# Editing a minibinder against an HTH-type transcriptional regulator

A lone tryptophan sits among the phenylalanines, tyrosines and methionines that line a helical site on the target, a bacterial HTH-type transcriptional regulator. All structures and binding effects here are computed estimates, untested by experiment.

Target sequence: MTPSIKQEFIQDFGEAYQLFGLPKLMGRIVGLMLYVKEPVSLDEITNQLNVSKGPVSQIIRRLRDHNLIKRIWVPGDRKDYYQPEAEIFGNAFRNHVGLMKRNLELAQKYQKELKTNSSTENAEFKERIGEMYQFYKLMLEYFDKFLLDWQQKKS

Starting binder sequence: SVTFADVMRVFKEFQQGGALSTEGTERLLSRSEEMEEELKDSDFEFLKFLVEFFIRFFRKVLERRQ

In silico complex, binder last:
Amino acid sequence: MTPSIKQEFIQDFGEAYQLFGLPKLMGRIVGLMLYVKEPVSLDEITNQLNVSKGPVSQIIRRLRDHNLIKRIWVPGDRKDYYQPEAEIFGNAFRNHVGLMKRNLELAQKYQKELKTNSSTENAEFKERIGEMYQFYKLMLEYFDKFLLDWQQKKS
Amino acid sequence: SVTFADVMRVFKEFQQGGALSTEGTERLLSRSEEMEEELKDSDFEFLKFLVEFFIRFFRKVLERRQ
Repeated sequence: MTPSIKQEFIQDFGEAYQLFGLPKLMGRIVGLMLYVKEPVSLDEITNQLNVSKGPVSQIIRRLRDHNLIKRIWVPGDRKDYYQPEAEIFGNAFRNHVGLMKRNLELAQKYQKELKTNSSTENAEFKERIGEMYQFYKLMLEYFDKFLLDWQQKKS
Repeated sequence: SVTFADVMRVFKEFQQGGALSTEGTERLLSRSEEMEEELKDSDFEFLKFLVEFFIRFFRKVLERRQ
């Protein structure tokens, strides 16, 4: 039996999140929320993904803390509902850019150490660190431009 | 067809320095151009925009190395 388009979309997001060291379930929850058009409750998530409530609740808190999803109040209903932020992809990308800044800081640190500690015969190492710094500097400039262009395209 | 994970796999390799060499940049550019063609009819606008960004960036890297 071939998986439904919905199941393939959910699985695809789970796989993508695992690539970046994030929980597979987190990606599956995001995929589910993007696929369905309506806000979903914790119960709906657990039922549709066939998972227990504890892990789902913990992941929902993480997604809210990172501004990827928001809670929706439904009058007359005691359940909490959730849906993606309008800027979920921009917010996720911005959160991820912080990780890349660590690589630039590391390159700067080693460049300073080579200048300060003198020395020596490690010319190839100095060249590689310089190339690393220039690459990540260019990359971060382009990531900032990407975020601006994406924000303008959505408005 | 190209999936969200396929594009993210290129993104991860890019972040890990896969484009530090000329050969790596050329390979990632070629893959990105293939993905752009396969995504042209996709409704997933973020992926299309991201792949176009990869292409612009990798071309800029190759330009600077000349």

Each mutant of the 66-residue binder is made from, and compared with, the parent: the best design so far.

## 1. Phe4→Val

Binder Phe4, in helix 1, touches target Phe13 and Ala16, and its backbone hydrogen-bonds to Asp12. Does Phe4→Val retain, exceed or fall short of the parent's predicted binding?

Result: It falls short. Valine keeps the hydrogen bond and touches Asp12 and Phe13 but loses Ala16, probably for lack of reach.

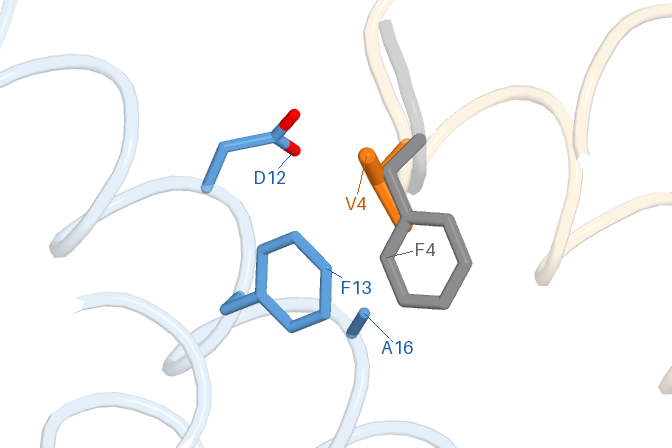
Phe4→Val, with the old side chain gray, the new one orange, and target Asp12, Phe13 and Ala16 blue. Each close-up shows one of several predicted models, with close polar atoms joined by dashes; the text goes by what most predictions agree on, which may be fewer bonds.

## 2. Phe49→Asp

In helix 3, binder Phe49 lies against target Phe146, Asp149, Trp150 and Lys153. Is Phe49→Asp predicted to make a stronger binder or a weaker one?

Result: A weaker one. Aspartate keeps Phe146 and Trp150 and forms a salt bridge with Lys153, which apparently cannot repay the cost of placing charge against aromatic rings.

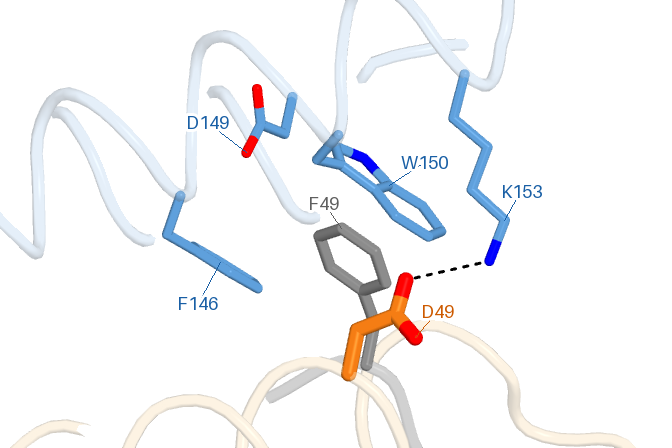
Phe49→Asp beside target Phe146, Asp149, Trp150 and Lys153.

## 3. Leu50→Val

Binder Leu50, in helix 3, rests on target Phe146. What affinity change is expected for Leu50→Val?

Result: A large decrease. Valine still touches Phe146, so the contacts do not explain it. Its shorter reach and lower helix propensity may contribute.

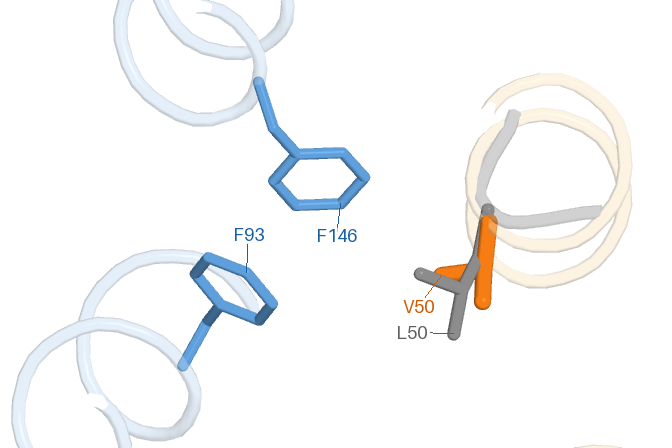
Leu50→Val with target Phe93 and Phe146.

## 4. Leu20→Ala and Phe46→Lys

Binder loop residue Leu20 touches target Phe135, while Phe46, in helix 3, meets target Phe89, Phe146 and Trp150. With Leu20→Ala and Phe46→Lys, is modelled binding tighter, looser or the same?

Result: Much looser. No reliable bound arrangement emerges. Burying lysine among aromatic rings is a plausible cause, though the edits cannot be separated.

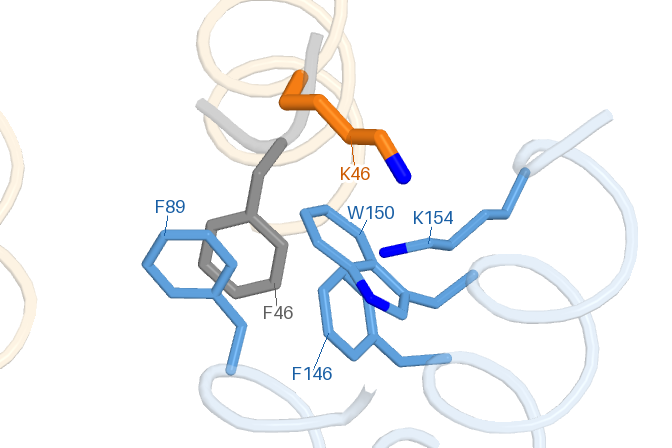
Phe46→Lys with target Phe89, Phe146, Trp150 and Lys154.

## 5. Phe14→Gln and Leu50→Lys

Binder Phe14, in helix 1, contacts target Phe135, Met139 and Phe143; binder Leu50 contacts target Phe146. How does predicted binding with Phe14→Gln and Leu50→Lys compare with the parent's?

Result: It falls far short. Glutamine only grazes Phe135 and Met139, and lysine lies against target Phe93. Both bring polar groups to a greasy surface, so either could be responsible.

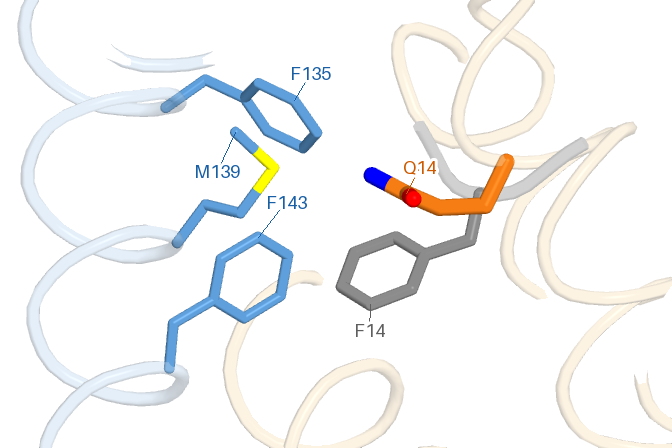
Phe14→Gln beside target Phe135, Met139 and Phe143.

## 6. Phe46→Glu

Binder Phe46 nestles among target Phe89, Phe146 and Trp150. Should we expect a stronger or weaker binder from Phe46→Glu alone?

Result: A far weaker one. The binder can no longer be placed with confidence, suggesting that this aromatic cluster needs a nonpolar partner.

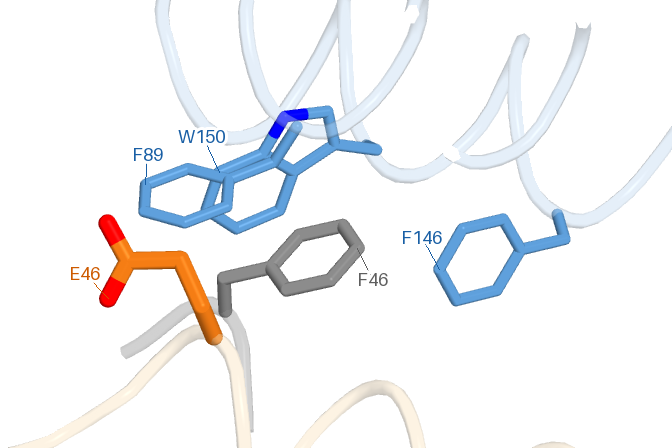
Phe46→Glu with target Phe89, Phe146 and Trp150.

## 7. Phe46→Ile and Phe57→Asp

Binder Phe46 faces that same cluster, and Phe57, farther along helix 3, touches target Phe135, Leu138, Met139 and Tyr142. What is the expected affinity change for Phe46→Ile with Phe57→Asp?

Result: A large decrease. How this mutant would dock is uncertain. The lost ring at position 46, the new charge at 57, or both may be responsible.

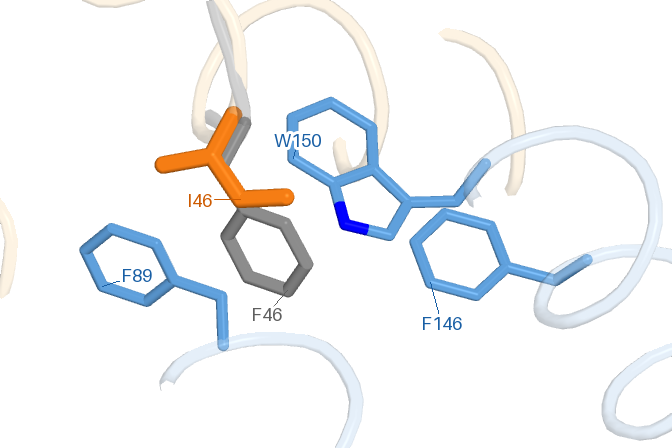
Phe46→Ile, laid onto the parent's pose, with target Phe89, Phe146 and Trp150.

## 8. Phe14→Met

The ring of binder Phe14 meets target Phe135, Met139 and Phe143. What is the verdict on Phe14→Met: tighter, looser or unchanged predicted binding?

Result: Tighter, and this mutant becomes the parent. Methionine keeps Met139 and Phe143 while giving up Phe135. A flexible side chain that remains nonpolar may fit more comfortably than a rigid ring.

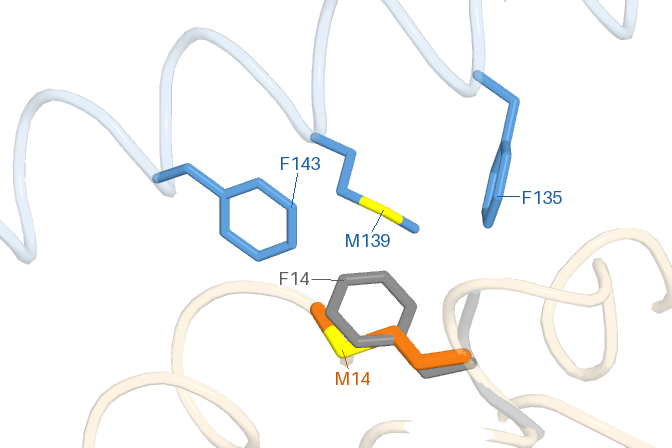
Phe14→Met beside target Phe135, Met139 and Phe143.

## 9. Phe11→Leu and Leu20→Met

Binder Phe11, in helix 1, sits against target Phe20, Phe93 and Phe143, and binder Leu20 against target Phe135. Do Phe11→Leu and Leu20→Met together retain, exceed or fall short of the parent's computed binding?

Result: They exceed it, and both are carried forward. Leu11 keeps the same partners, while Met20 adds target Met132. Elsewhere, binder Arg9 and Lys12 leave target Leu19, and binder Lys60 leaves target Leu138. An easier fit at 11 or longer reach at 20 could explain the gain.

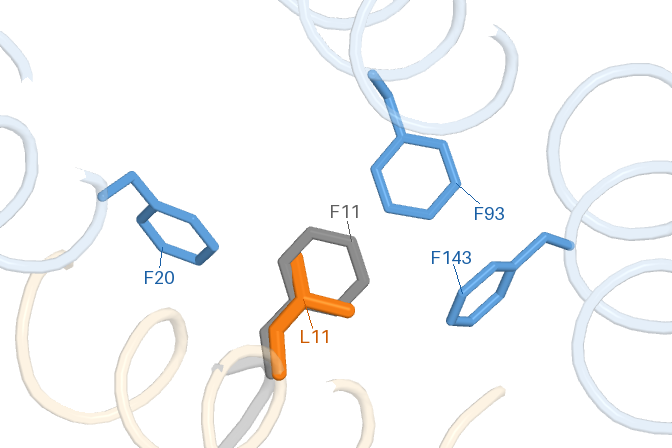
Phe11→Leu among target Phe20, Phe93 and Phe143.

## 10. Phe4→Ile

Binder Phe4 still engages target Asp12, Phe13 and Ala16. Is the Phe4→Ile mutant modelled as a stronger binder or a weaker one?

Result: A weaker one. Isoleucine touches target Phe9, Asp12 and Phe13 but misses Ala16, and the hydrogen bonds from binder positions 3 and 4 to Asp12 disappear. The ring may seat the start of helix 1 better.

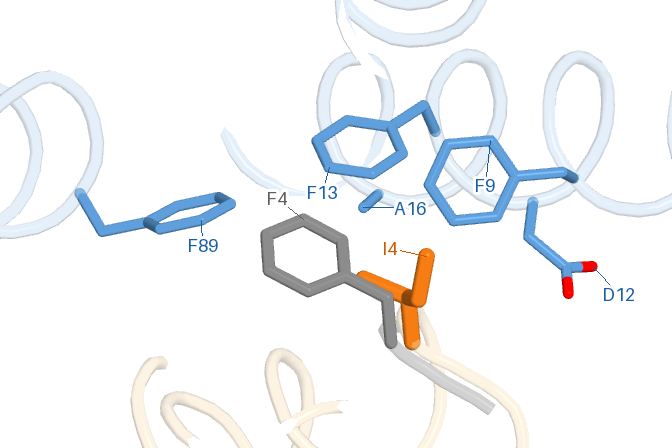
Phe4→Ile with target Phe9, Asp12, Phe13, Ala16 and Phe89.

## 11. Met8→Ile

In helix 1, binder Met8 lies across target Ala16 and Phe20. What affinity change is predicted for Met8→Ile?

Result: A decrease. Isoleucine keeps both partners and adds target Leu19, as do binder Arg9 and Lys12, so the contacts offer no explanation. Branching near the backbone may suit this helix poorly.

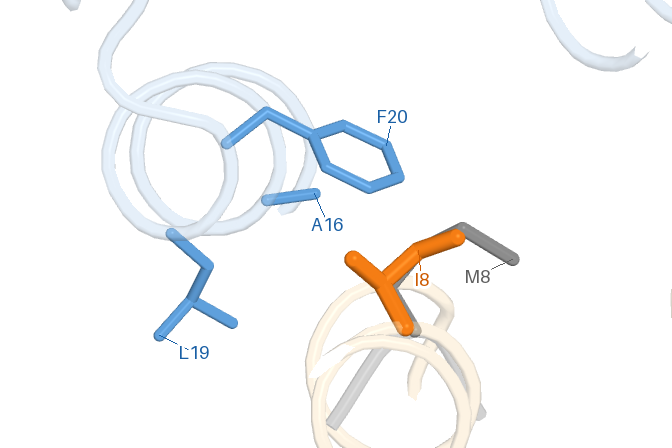
Met8→Ile beside target Ala16, Leu19 and Phe20.

## 12. Phe49→Leu

Binder Phe49 contacts target Phe146, Asp149, Trp150 and Lys153. Does Phe49→Leu make computed binding tighter, looser or the same?

Result: Tighter, making this the new parent. Leucine keeps all but Lys153. Binder Phe53 trades target Phe143 for Asp149, and binder Arg56 reaches target Tyr142. A smaller, still nonpolar residue may let helix 3 settle better.

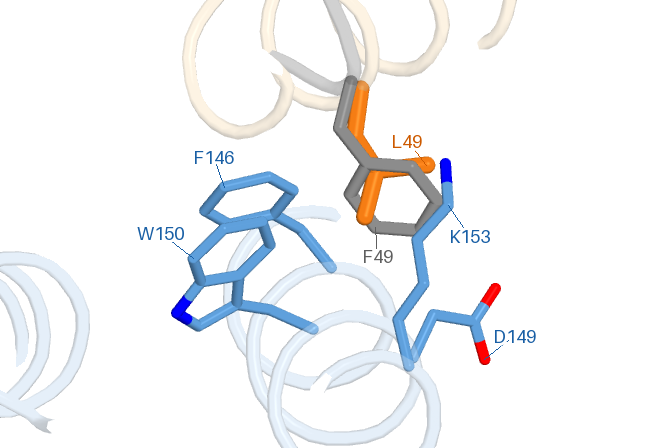
Phe49→Leu with target Phe146, Asp149, Trp150 and Lys153.

## 13. Phe4→Gly

Binder Phe4 covers target Phe13 and Ala16 and bonds to Asp12 through its backbone. Does Phe4→Gly match, exceed or fall short of the parent's predicted binding?

Result: It falls far short. Glycine makes no lasting contact, and binder Thr3 and Ala5 also lose their hydrogen bonds to Asp12. Despite new contacts from binder Lys12 and Phe54, the helix tip probably loses its anchor.

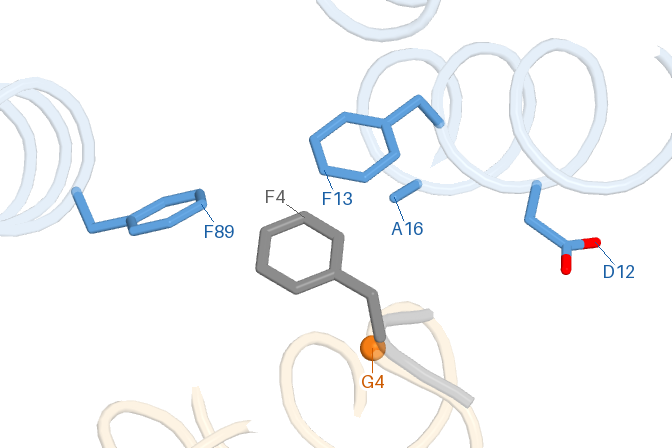
Phe4→Gly with target Asp12, Phe13, Ala16 and Phe89.

## 14. Arg9→Lys

Binder Arg9, in helix 1, forms a salt bridge with target Glu15. Is Arg9→Lys expected to give a stronger binder or a weaker one?

Result: Neither; it is about equivalent, and the parent stays. Lysine loses the bridge and merely brushes target Leu19, suggesting that this charge pair contributes little.

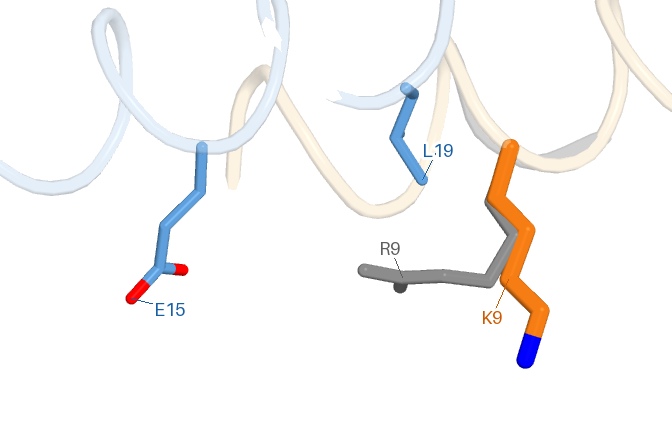
Arg9→Lys near target Glu15 and Leu19.

## 15. Leu11→Ile and Phe44→Ala

Binder Leu11 touches target Phe20, Phe93 and Phe143, while binder loop residue Phe44 meets target Phe13 and Phe89. What affinity change is expected from Leu11→Ile with Phe44→Ala?

Result: A decrease. Ile11 keeps the same partners, but Ala44 has no consistent contact, and the bridge to target Glu15 is lost. The missing ring is a plausible cause, although neither edit is tested alone.

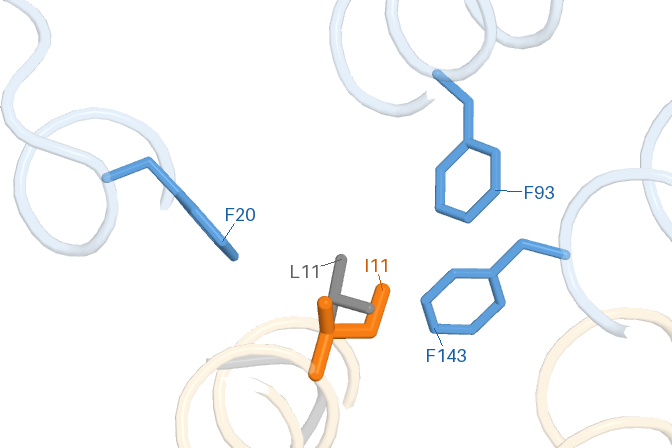
Leu11→Ile among target Phe20, Phe93 and Phe143.

## 16. Phe53→Tyr

In helix 3, binder Phe53 lies along target Tyr142, Lys145, Phe146 and Asp149. Is predicted binding tighter, looser or the same with Phe53→Tyr?

Result: About the same, so the edit is not kept. Tyrosine preserves those contacts and hydrogen-bonds to Asp149, while binder Ala5 and Arg9 lose target Glu15. The new bond may simply replace one with water.

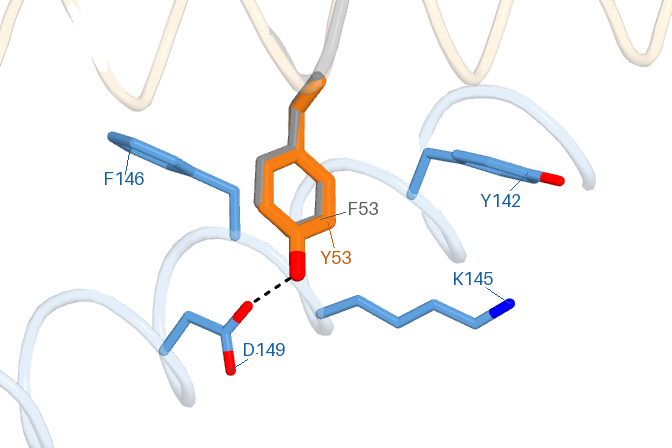
Phe53→Tyr beside target Tyr142, Lys145, Phe146 and Asp149.

## 17. Arg56→Leu

Binder Arg56, in helix 3, leans on target Tyr142. Does Arg56→Leu retain, exceed or fall short of the parent's modelled binding?

Result: It roughly retains it, and the parent is unchanged. Leucine also touches Tyr142, so this contact seems not to need a charge.

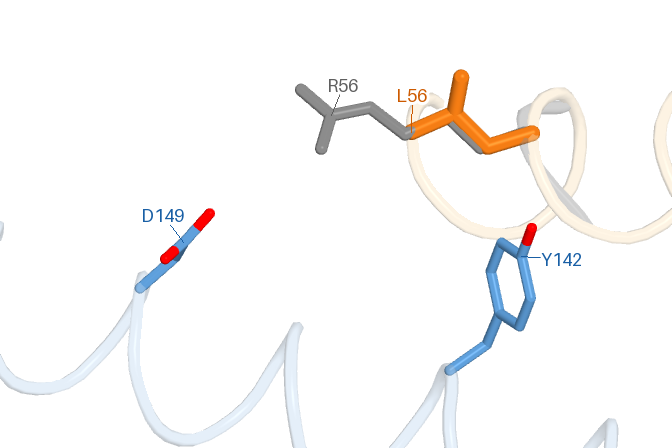
Arg56→Leu with target Tyr142 and Asp149.

## 18. Met20→Ala and Leu49→Glu

Binder Met20 reaches target Met132 and Phe135; binder Leu49 meets target Phe146, Asp149 and Trp150. Are Met20→Ala and Leu49→Glu predicted to yield a stronger binder or a weaker one?

Result: A weaker one. Ala20 has no stable partner. Glu49 keeps Phe146 and Trp150 and forms a salt bridge with target Lys153, while binder Phe53 and Arg56 lose target Asp149 and Tyr142, respectively. Lost loop contact and charge beside aromatic rings could both matter.

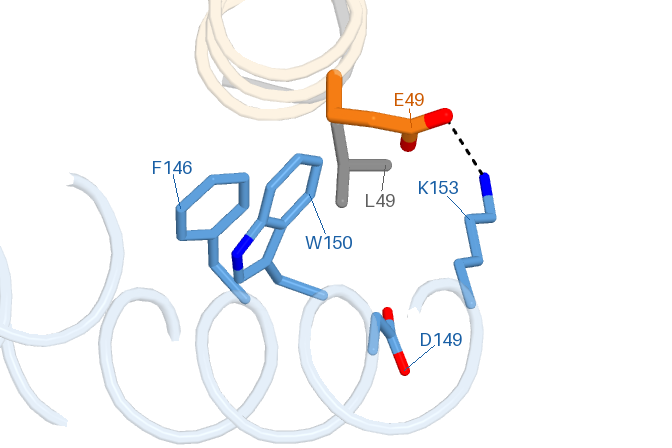
Leu49→Glu beside target Phe146, Asp149, Trp150 and Lys153.

## Which design comes out best?

Mutant 12, carrying Phe11→Leu, Phe14→Met, Leu20→Met and Phe49→Leu, is the best overall. Its interface is modelled with confidence, and its predicted binding is far better than the starting design's.

Final binder sequence: SVTFADVMRVLKEMQQGGAMSTEGTERLLSRSEEMEEELKDSDFEFLKLLVEFFIRFFRKVLERRQ

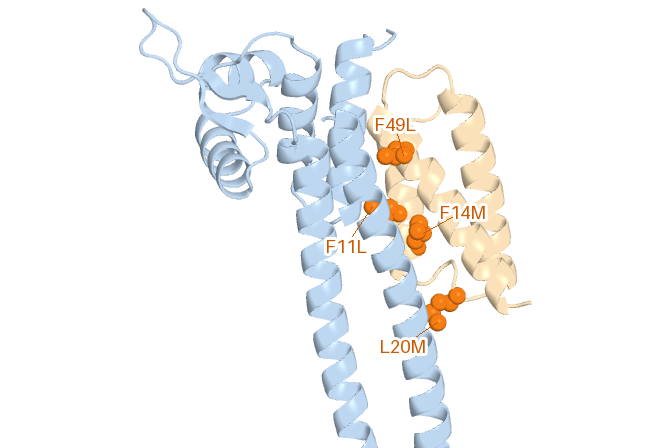
The final complex, with the target pale blue, the binder pale orange and side chains that differ from the start as orange spheres.

## What does this target want from a binder?

The predictions favor a broad nonpolar face built from binder helices 1 and 3. They favor keeping Phe4 against target Phe13 and Ala16, Met8 against target Ala16 and Phe20, and Phe46 and Leu50 in the aromatic cluster around target Phe146. Binder Phe44 and Phe57 also look worth keeping, though they are changed only in paired edits.

Bigger is not always better: methionine at binder position 14 and leucine at 49 each outdo phenylalanine in the models, and Leu11 with Met20 is favored as a pair. Positions 9, 53 and 56 tolerate the replacements tried.

The predictions argue against charge at binder positions 46 and 49, even where a salt bridge forms, against the β-branched replacements tried at 4, 8 and 50, and strongly against glycine at 4.